# Side-chain changes in a minibinder against a DUF2703 protein

The target is a DUF2703 domain-containing protein from Chloroflexota.

Target sequence: MEKIQFLFIEECPSTEQTWNDLLDCLNILGITIQPERIAIQDDFEAEFHCFQGSPSIKVDGVDLWKRDQAEFHMGYRSYTTPDGLSDRPTQEMLTDQLKLHL

Starting binder sequence: QKELKAFIEYLESLMEDFLEEYRREKKSLKRIFREFKEKSSQSGGGEPDSEDEEFIEFYASQFSKKFKELLKEIREAKALAQALAKQ

Predicted starting complex, target first:
């Protein structure tokens, strides 16, 4: 694990909570890598970063919840959580995914 | 194998340079449109309307489309180089 990127759209209401959850997960796991905040501003940037919707987290260039044949454009994504569909991952989901890259 | 790895790294660097150039050109385009509107407003005192915003977005999207096509070509070259490196 060398690089962590947090990708979002400025207007996304889930941005700051997801960012704070990411920081908390990294701290709990003892991961000292500083994540990069990447604001996606148009469809070209979405294509460049392989952006699957706001918010997203990538480790070493790969989305933690990578979807096969994803289309990349400005937009929001949904996460399937134990409590149903959500506009962001739970902290537990995020921790579990980060552990797979240790 | 070393030559292919170096070429892949070059293509990745080229992609980053491309993103930087895209951002620079987009910022310049937005500045030019803003200055044009300001000069037009001096004559009539009007604010930008929805038609002006649509024109700017359309022009930017055509610009964005061209950059996306070039990015796709660079990625295809990278994928081919990676496949050859496995042989």
């Amino acid at each position: 694990m060398e690089k962590i990127q947090f990708l979002f759209i400025e207007e996304c209401p889930s941005t700051e909570q997801t960012w704070n959850d990411l920081l908390d997960c990294l701290n709990i796991l003892g991961i000292t890598i500083q994540p990069e905040r990447i604001a996606i501003q148009d469809d070209f940037e979405a294509e460049f970063h392989c952006f699957q919707g706001s918010p997203s987290i990538k480790v070493d260039g790969v989305d933690l919840w990578k979807r096969d044949q994803a289309e990349f454009h400005m937009g929001y994504r949904s996460y399937t959580t134990p409590d149903g569909l959500s506009d962001r991952p739970t902290q537990e989901m995020l921790t579990d995914q980060l552990k797979l890259h240790l | 194998q070393k030559e292919l790895k170096a070429f892949i790294e070059y293509l990745e660097s080229l992609m980053e340079d491309f993103l930087e150039e895209y951002r620079r050109e987009k910022k310049s385009l937005k500045r030019i449109f803003r200055e044009f509107k300001e000069k037009s407003s001096q004559s009539g005192g009007g604010e930008p309307d929805s038609e002006d915003e649509e024109f700017i977005e359309f022009y930017a999207s055509q610009f964005s489309k061209k950059f996306k096509e070039l990015l796709k070509e660079i990625r295809e070259a990278k994928a081919l180089a990676q496949a050859l490196a496995k042989q």

All structures and binding outcomes described here are computed predictions, not measurements.

## The first helix and target Phe44 and Phe48

The first mutant, F18L, replaces binder Phe18, a first-helix residue with no consistent target contact. In our computational screen, the change is predicted to strengthen binding, and it is carried forward. Leu18 rests against target Phe44, which suggests that a smaller, branched hydrophobic side chain fits beside this ring more readily than another ring does.

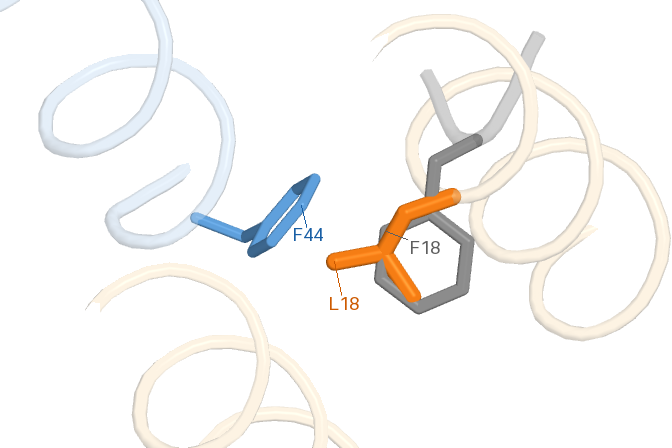
F18L beside target Phe44, with the old side chain in gray, the new one in orange and the target residue in blue. Each close-up shows one of several predicted models, with close polar atoms joined by dashes; only those that persist from model to model count as bonds in the text.

K39A shortens binder Lys39, which lies further along this helix and does not engage the target. The modelled complex appears about as stable as that of the best design so far, and lysine stays. Ala39 makes no contact either.

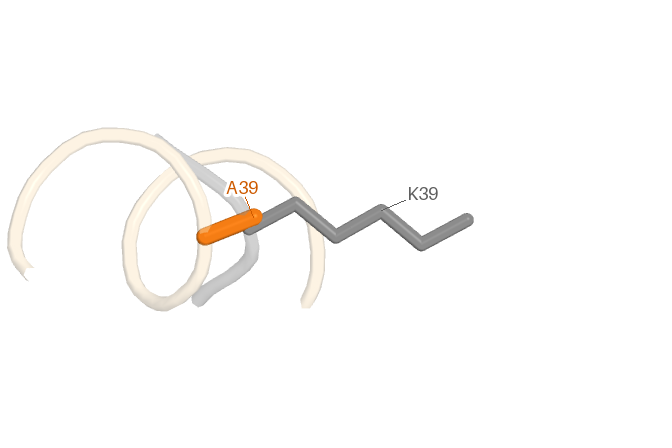
K39A, with no target residue near enough to draw.

L18P puts proline in place of the binder leucine that meets target Phe44. The predicted result is a large loss of binding relative to the best design so far. The binder can no longer be placed reliably on the target. Proline lacks both leucine's reach and a backbone amide hydrogen, so it may disturb the packing and the helix together.

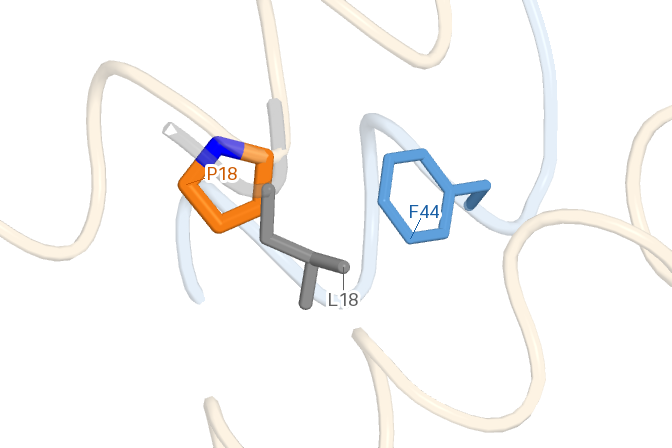
L18P with target Phe44.

E16Q removes the charge from binder Glu16, which grazes target Phe48. It leaves a binder predicted to be about equally good, and is not kept. Gln16 makes the same marginal contact, so the charge seems to matter little.

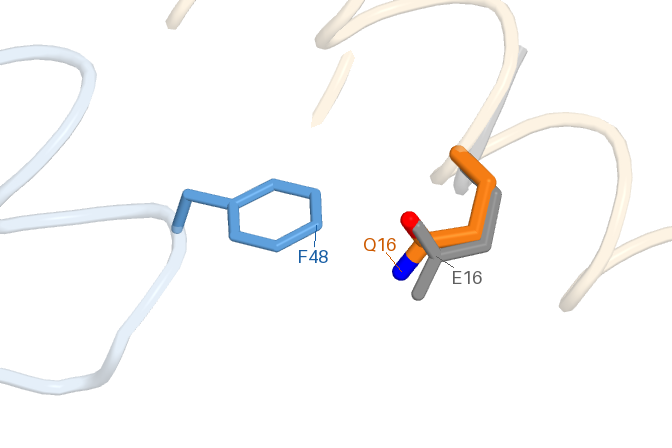
E16Q with target Phe48.

## The second helix and the connecting loop

F67L changes binder Phe67, which lies against target Phe44 from the second helix. In summary, the prediction is a setback. Leu67 still meets Phe44. Binder Lys68 gains a salt bridge to target Glu47 and a hydrogen bond to the backbone of target Phe72, and binder Lys72 reaches Glu47, but binder Arg75 loses its packing and backbone hydrogen bond with target Phe48. The ring at 67 may help set how this helix sits.

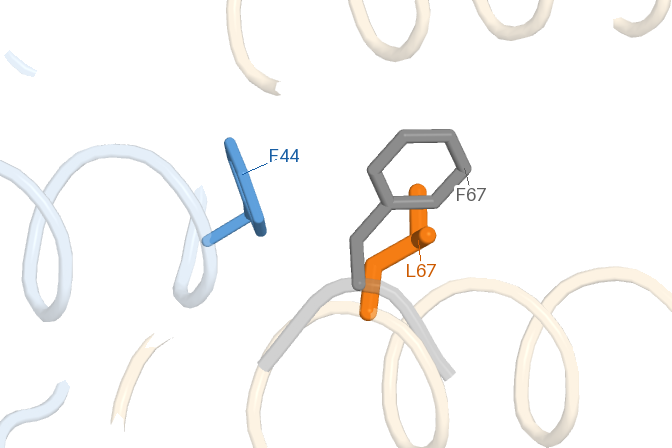
F67L with target Phe44.

G46T adds a side chain at binder Gly46, a loop residue without a lasting target contact. Binding is predicted to be essentially unchanged, and glycine stays. Thr46 likewise finds no partner on the target.

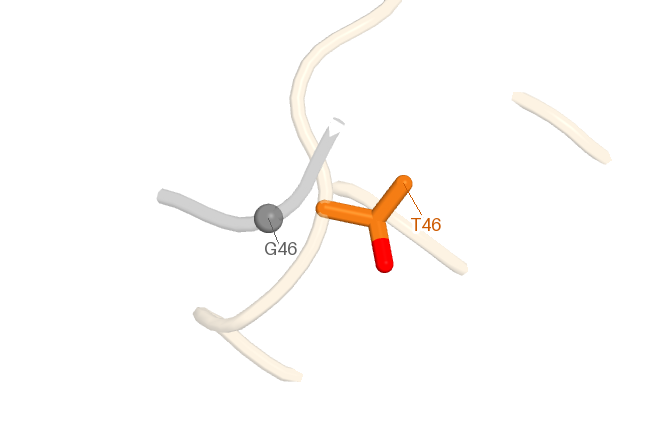
G46T, with the old binder superimposed on the new pose.

L71Q makes a polar residue of binder Leu71, which touches target Phe44, Glu47 and Phe48 from the second helix. Carrying it, the modelled complex appears less stable than that of the best design so far. Gln71 holds none of these contacts, and the binder shifts. Its Phe63 now meets Phe44 and its Ser64 and Phe67 meet Glu47, while its Lys68 loses packing and its Arg75 loses a hydrogen bond to the Glu47 backbone. An amide is probably a poor partner for the two target rings.

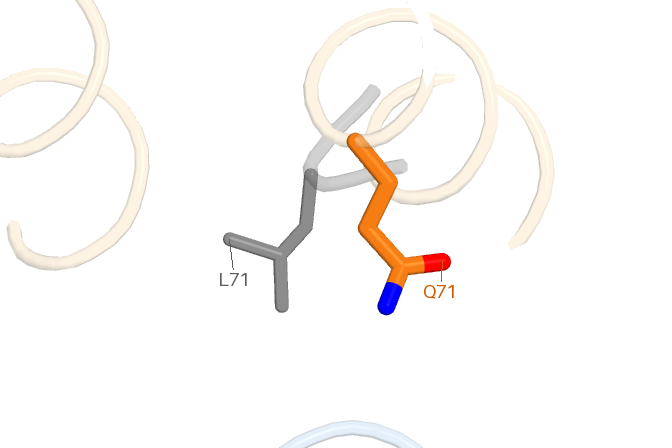
L71Q, with the old binder superimposed on the new pose.

S64D places an acid at binder Ser64, a second-helix residue that only brushes target Phe44. The computed result is rough parity with the best design so far, which stands. Asp64 makes no persistent contact. Binder Lys26 loses its salt bridge to target Asp42, and binder Lys68 its packing against target Glu47, at no evident cost.

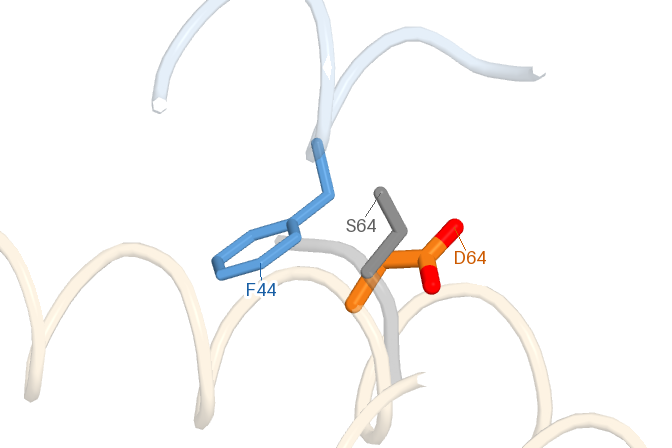
S64D with target Phe44.

L71F enlarges the binder leucine that sits among target Phe44, Glu47 and Phe48. It leaves a binder predicted to be weaker. Phe71 touches all three residues, but its neighbours rearrange as in F67L: binder Lys68 and Lys72 gain contacts, while binder Arg75 lets go of Phe48. Taken with L71Q, this suggests that the site needs leucine's size as well as its hydrophobicity.

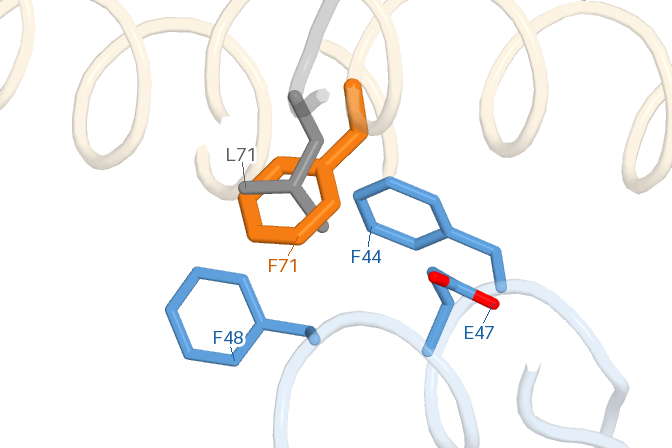
L71F with target Phe44, Glu47 and Phe48.

S64W puts a large ring where binder Ser64 skims target Phe44. The prediction amounts to a neutral change, and it is not retained. Trp64 lies against target Asp42 and Phe44, and binder Met15 reaches target Phe48, while binder Lys68 leaves target Glu47. Added contact does not necessarily improve the prediction.

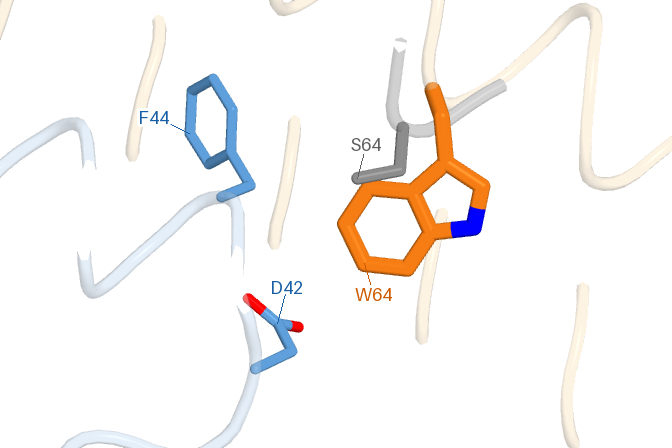
S64W with target Asp42 and Phe44.

## Both helices around the target's aromatic patch

L18Y returns a ring to the position where binder Leu18 meets target Phe44. In the screen, it is predicted to weaken binding. Tyr18 has no stable target contact, although binder Met15 gains one with target Phe48. The original phenylalanine also missed Phe44, so aromatic side chains seem to fit poorly here.

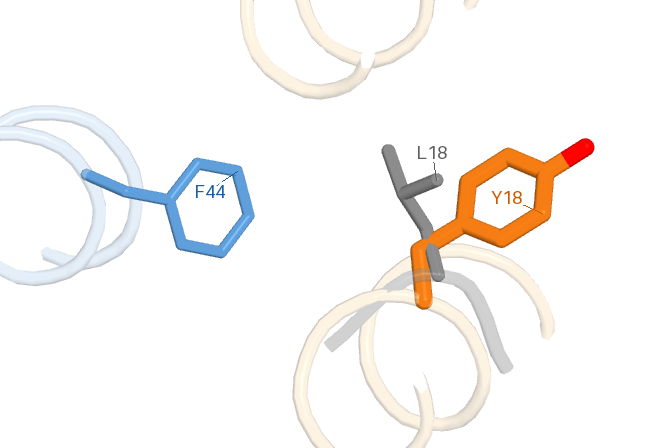
L18Y with target Phe44.

K26Y replaces binder Lys26, the first-helix residue that forms a salt bridge with target Asp42. The modelled complex appears less stable than that of the best design so far. Tyr26 turns to target Phe44, binder Arg23 picks up Asp42 and Phe44, and binder Glu16 settles against target Phe48. However, binder Leu18 loses Phe44, and binder Tyr22 loses its hydrogen bond and packing with Asp42. A positive charge at 26 may help keep these neighbours aligned.

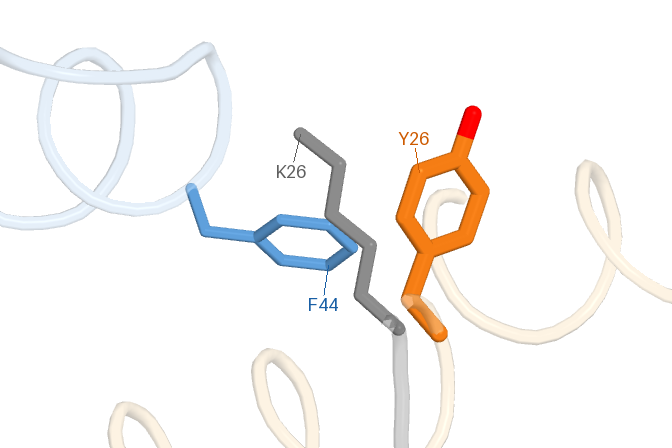
K26Y with target Phe44, the old binder superimposed on the new pose.

F67I substitutes isoleucine for the binder ring that leans on target Phe44. The predicted result is a large loss of binding, and no dependable arrangement of the complex emerges. Both aliphatic replacements fall short of phenylalanine, and isoleucine may fare worse because branching close to the backbone suits a helix less well.

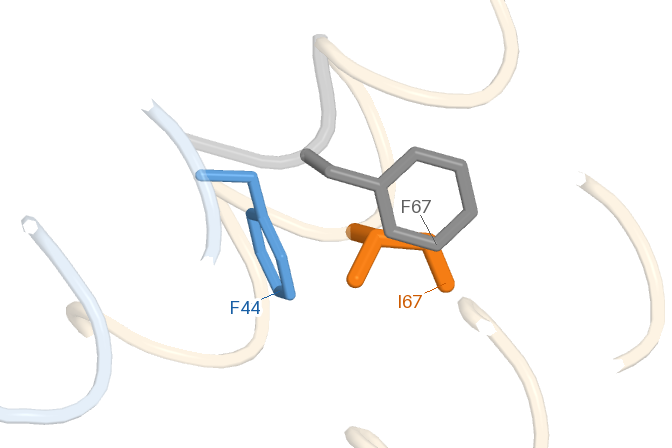
F67I with target Phe44.

E16P introduces proline at binder Glu16, on the fringe of target Phe48. It leaves a binder expected to be about equally good, and glutamate stays. Pro16 has no regular target contact. Elsewhere, binder Met15 meets Phe48, binder Ser64 hydrogen-bonds to the backbone of target Phe44, and binder Lys68 pairs with target Glu47. The contrast with L18P suggests that proline's cost in this helix depends on its position.

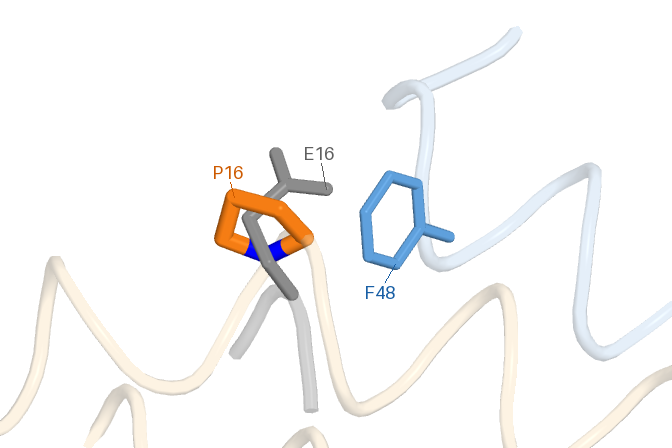
E16P with target Phe48.

L18Q exchanges the binder leucine beside target Phe44 for a polar residue of similar size. In summary, it is a predicted setback. Gln18 does not maintain the contact, so leucine's advantage probably combines a suitable shape with a nonpolar surface.

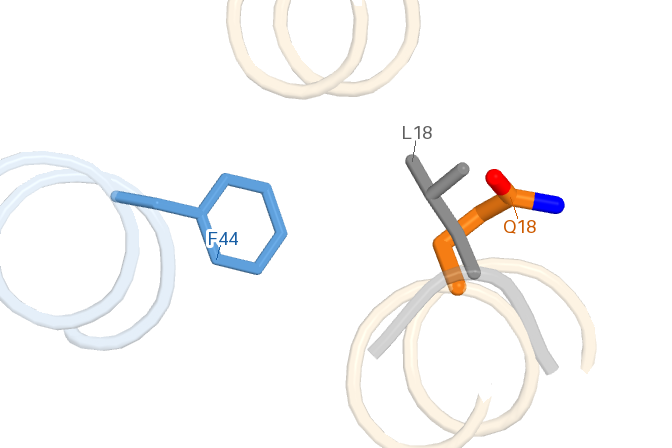
L18Q with target Phe44.

## The polar edge around target Asp42

S64Q lengthens binder Ser64, with its faint contact to target Phe44, into a neutral amide. The change is predicted to strengthen binding and joins F18L in the best design so far. Gln64 only grazes target Asp42, Asp43 and Phe44, and binder Lys68 stops packing against target Glu47. A flexible, uncharged polar group may suit this acidic edge better than aspartate or tryptophan, but the contacts do not clearly explain the gain.

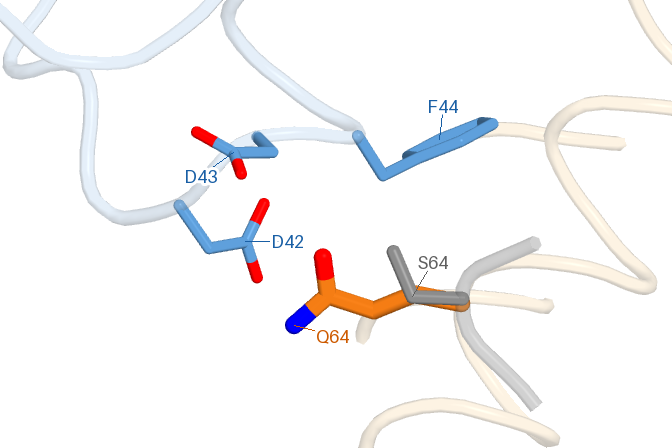
S64Q with target Asp42, Asp43 and Phe44.

K26R keeps the charge with which binder Lys26 pairs with target Asp42. Carrying it, the modelled complex appears more stable than that of the best design so far, and the change is kept. Arg26 forms salt bridges with target Asp42 and Glu45, and both hydrogen-bonds to and lies against target Gln41. Its broad guanidinium group probably spans partners that lysine's single amine cannot.

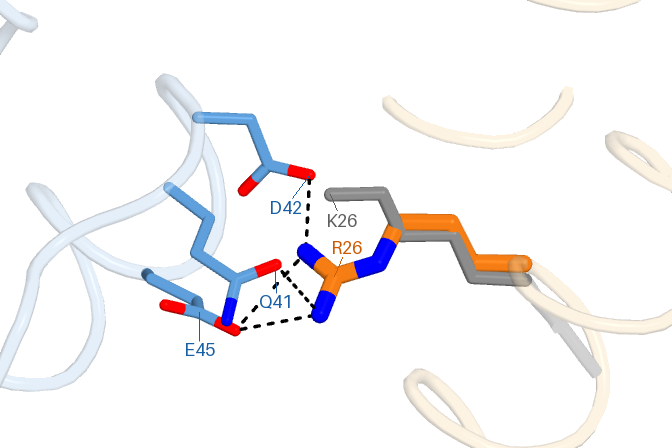
K26R with target Gln41, Asp42 and Glu45.

Y22F removes the hydroxyl from binder Tyr22, a first-helix residue that hydrogen-bonds to target Asp42 and rests against both Asp42 and Phe44. The predicted result is a large loss relative to the best design so far. Phe22 keeps the packing but not the hydrogen bond. Binder Lys68 moves from Phe44 to target Glu47, and binder Arg75 stops packing against target Phe48. Since only the hydroxyl is removed, its bond probably anchors the wider interface.

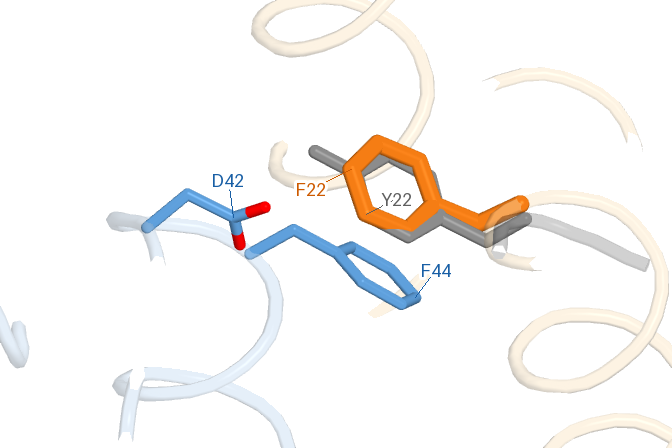
Y22F with target Asp42 and Phe44.

K39A is tested again in this newer background, where binder Lys39 still has no target partner. It leaves a binder predicted to be about equally good, and is not adopted. Ala39 also remains outside the interface.

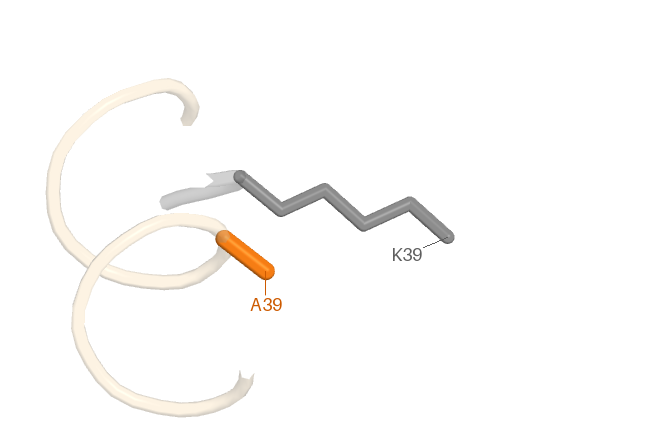
K39A, with no target residue near enough to draw.

## What the target asks of a binder

The best design overall carries F18L/K26R/S64Q. It is predicted to bind far better than the starting design, and its interface is modelled with confidence.

Final binder sequence: QKELKAFIEYLESLMEDLLEEYRRERKSLKRIFREFKEKSSQSGGGEPDSEDEEFIEFYASQFQKKFKELLKEIREAKALAQALAKQ

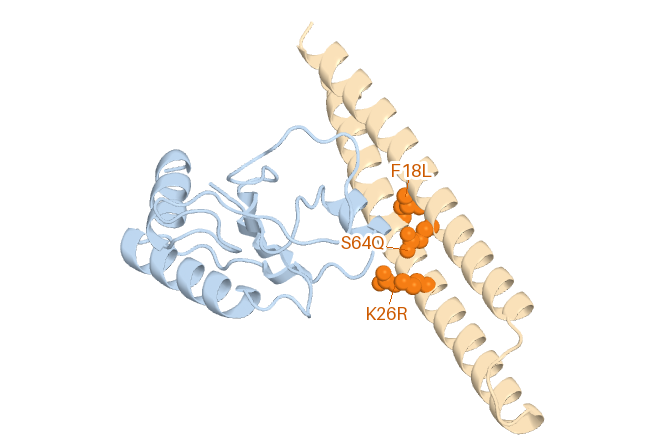
The whole final complex, with the target in pale blue, the binder in pale orange and the side chains that differ from the start as orange spheres.

The predictions favor a closely fitted hydrophobic surface over target Phe44 and Phe48. Binder Leu18, Tyr22, Phe67 and Lys68 surround Phe44, binder Met15 and Leu19 cover Phe48, and binder Leu71 spans both. Among the residues tried, leucine is preferred at 18 and 71, and phenylalanine at 67.

Around this patch, the predictions favor hydrogen-bond donors and positive charge: the binder's Tyr22 hydroxyl for target Asp42, arginine at 26 for target Gln41, Asp42 and Glu45, and, for less clear reasons, glutamine at 64. Binder Arg23 pairs with Glu45, and binder Arg75 bonds to the backbone of target Glu47 and Phe48, although neither arginine is varied here. Binder positions 16, 39 and 46 tolerate the changes tried without benefit.

The changes to avoid in the binder are aromatic or polar residues at 18 and 71, proline at 18, aliphatic replacements at 67, tyrosine in place of the charge at 26, and loss of the hydroxyl at 22.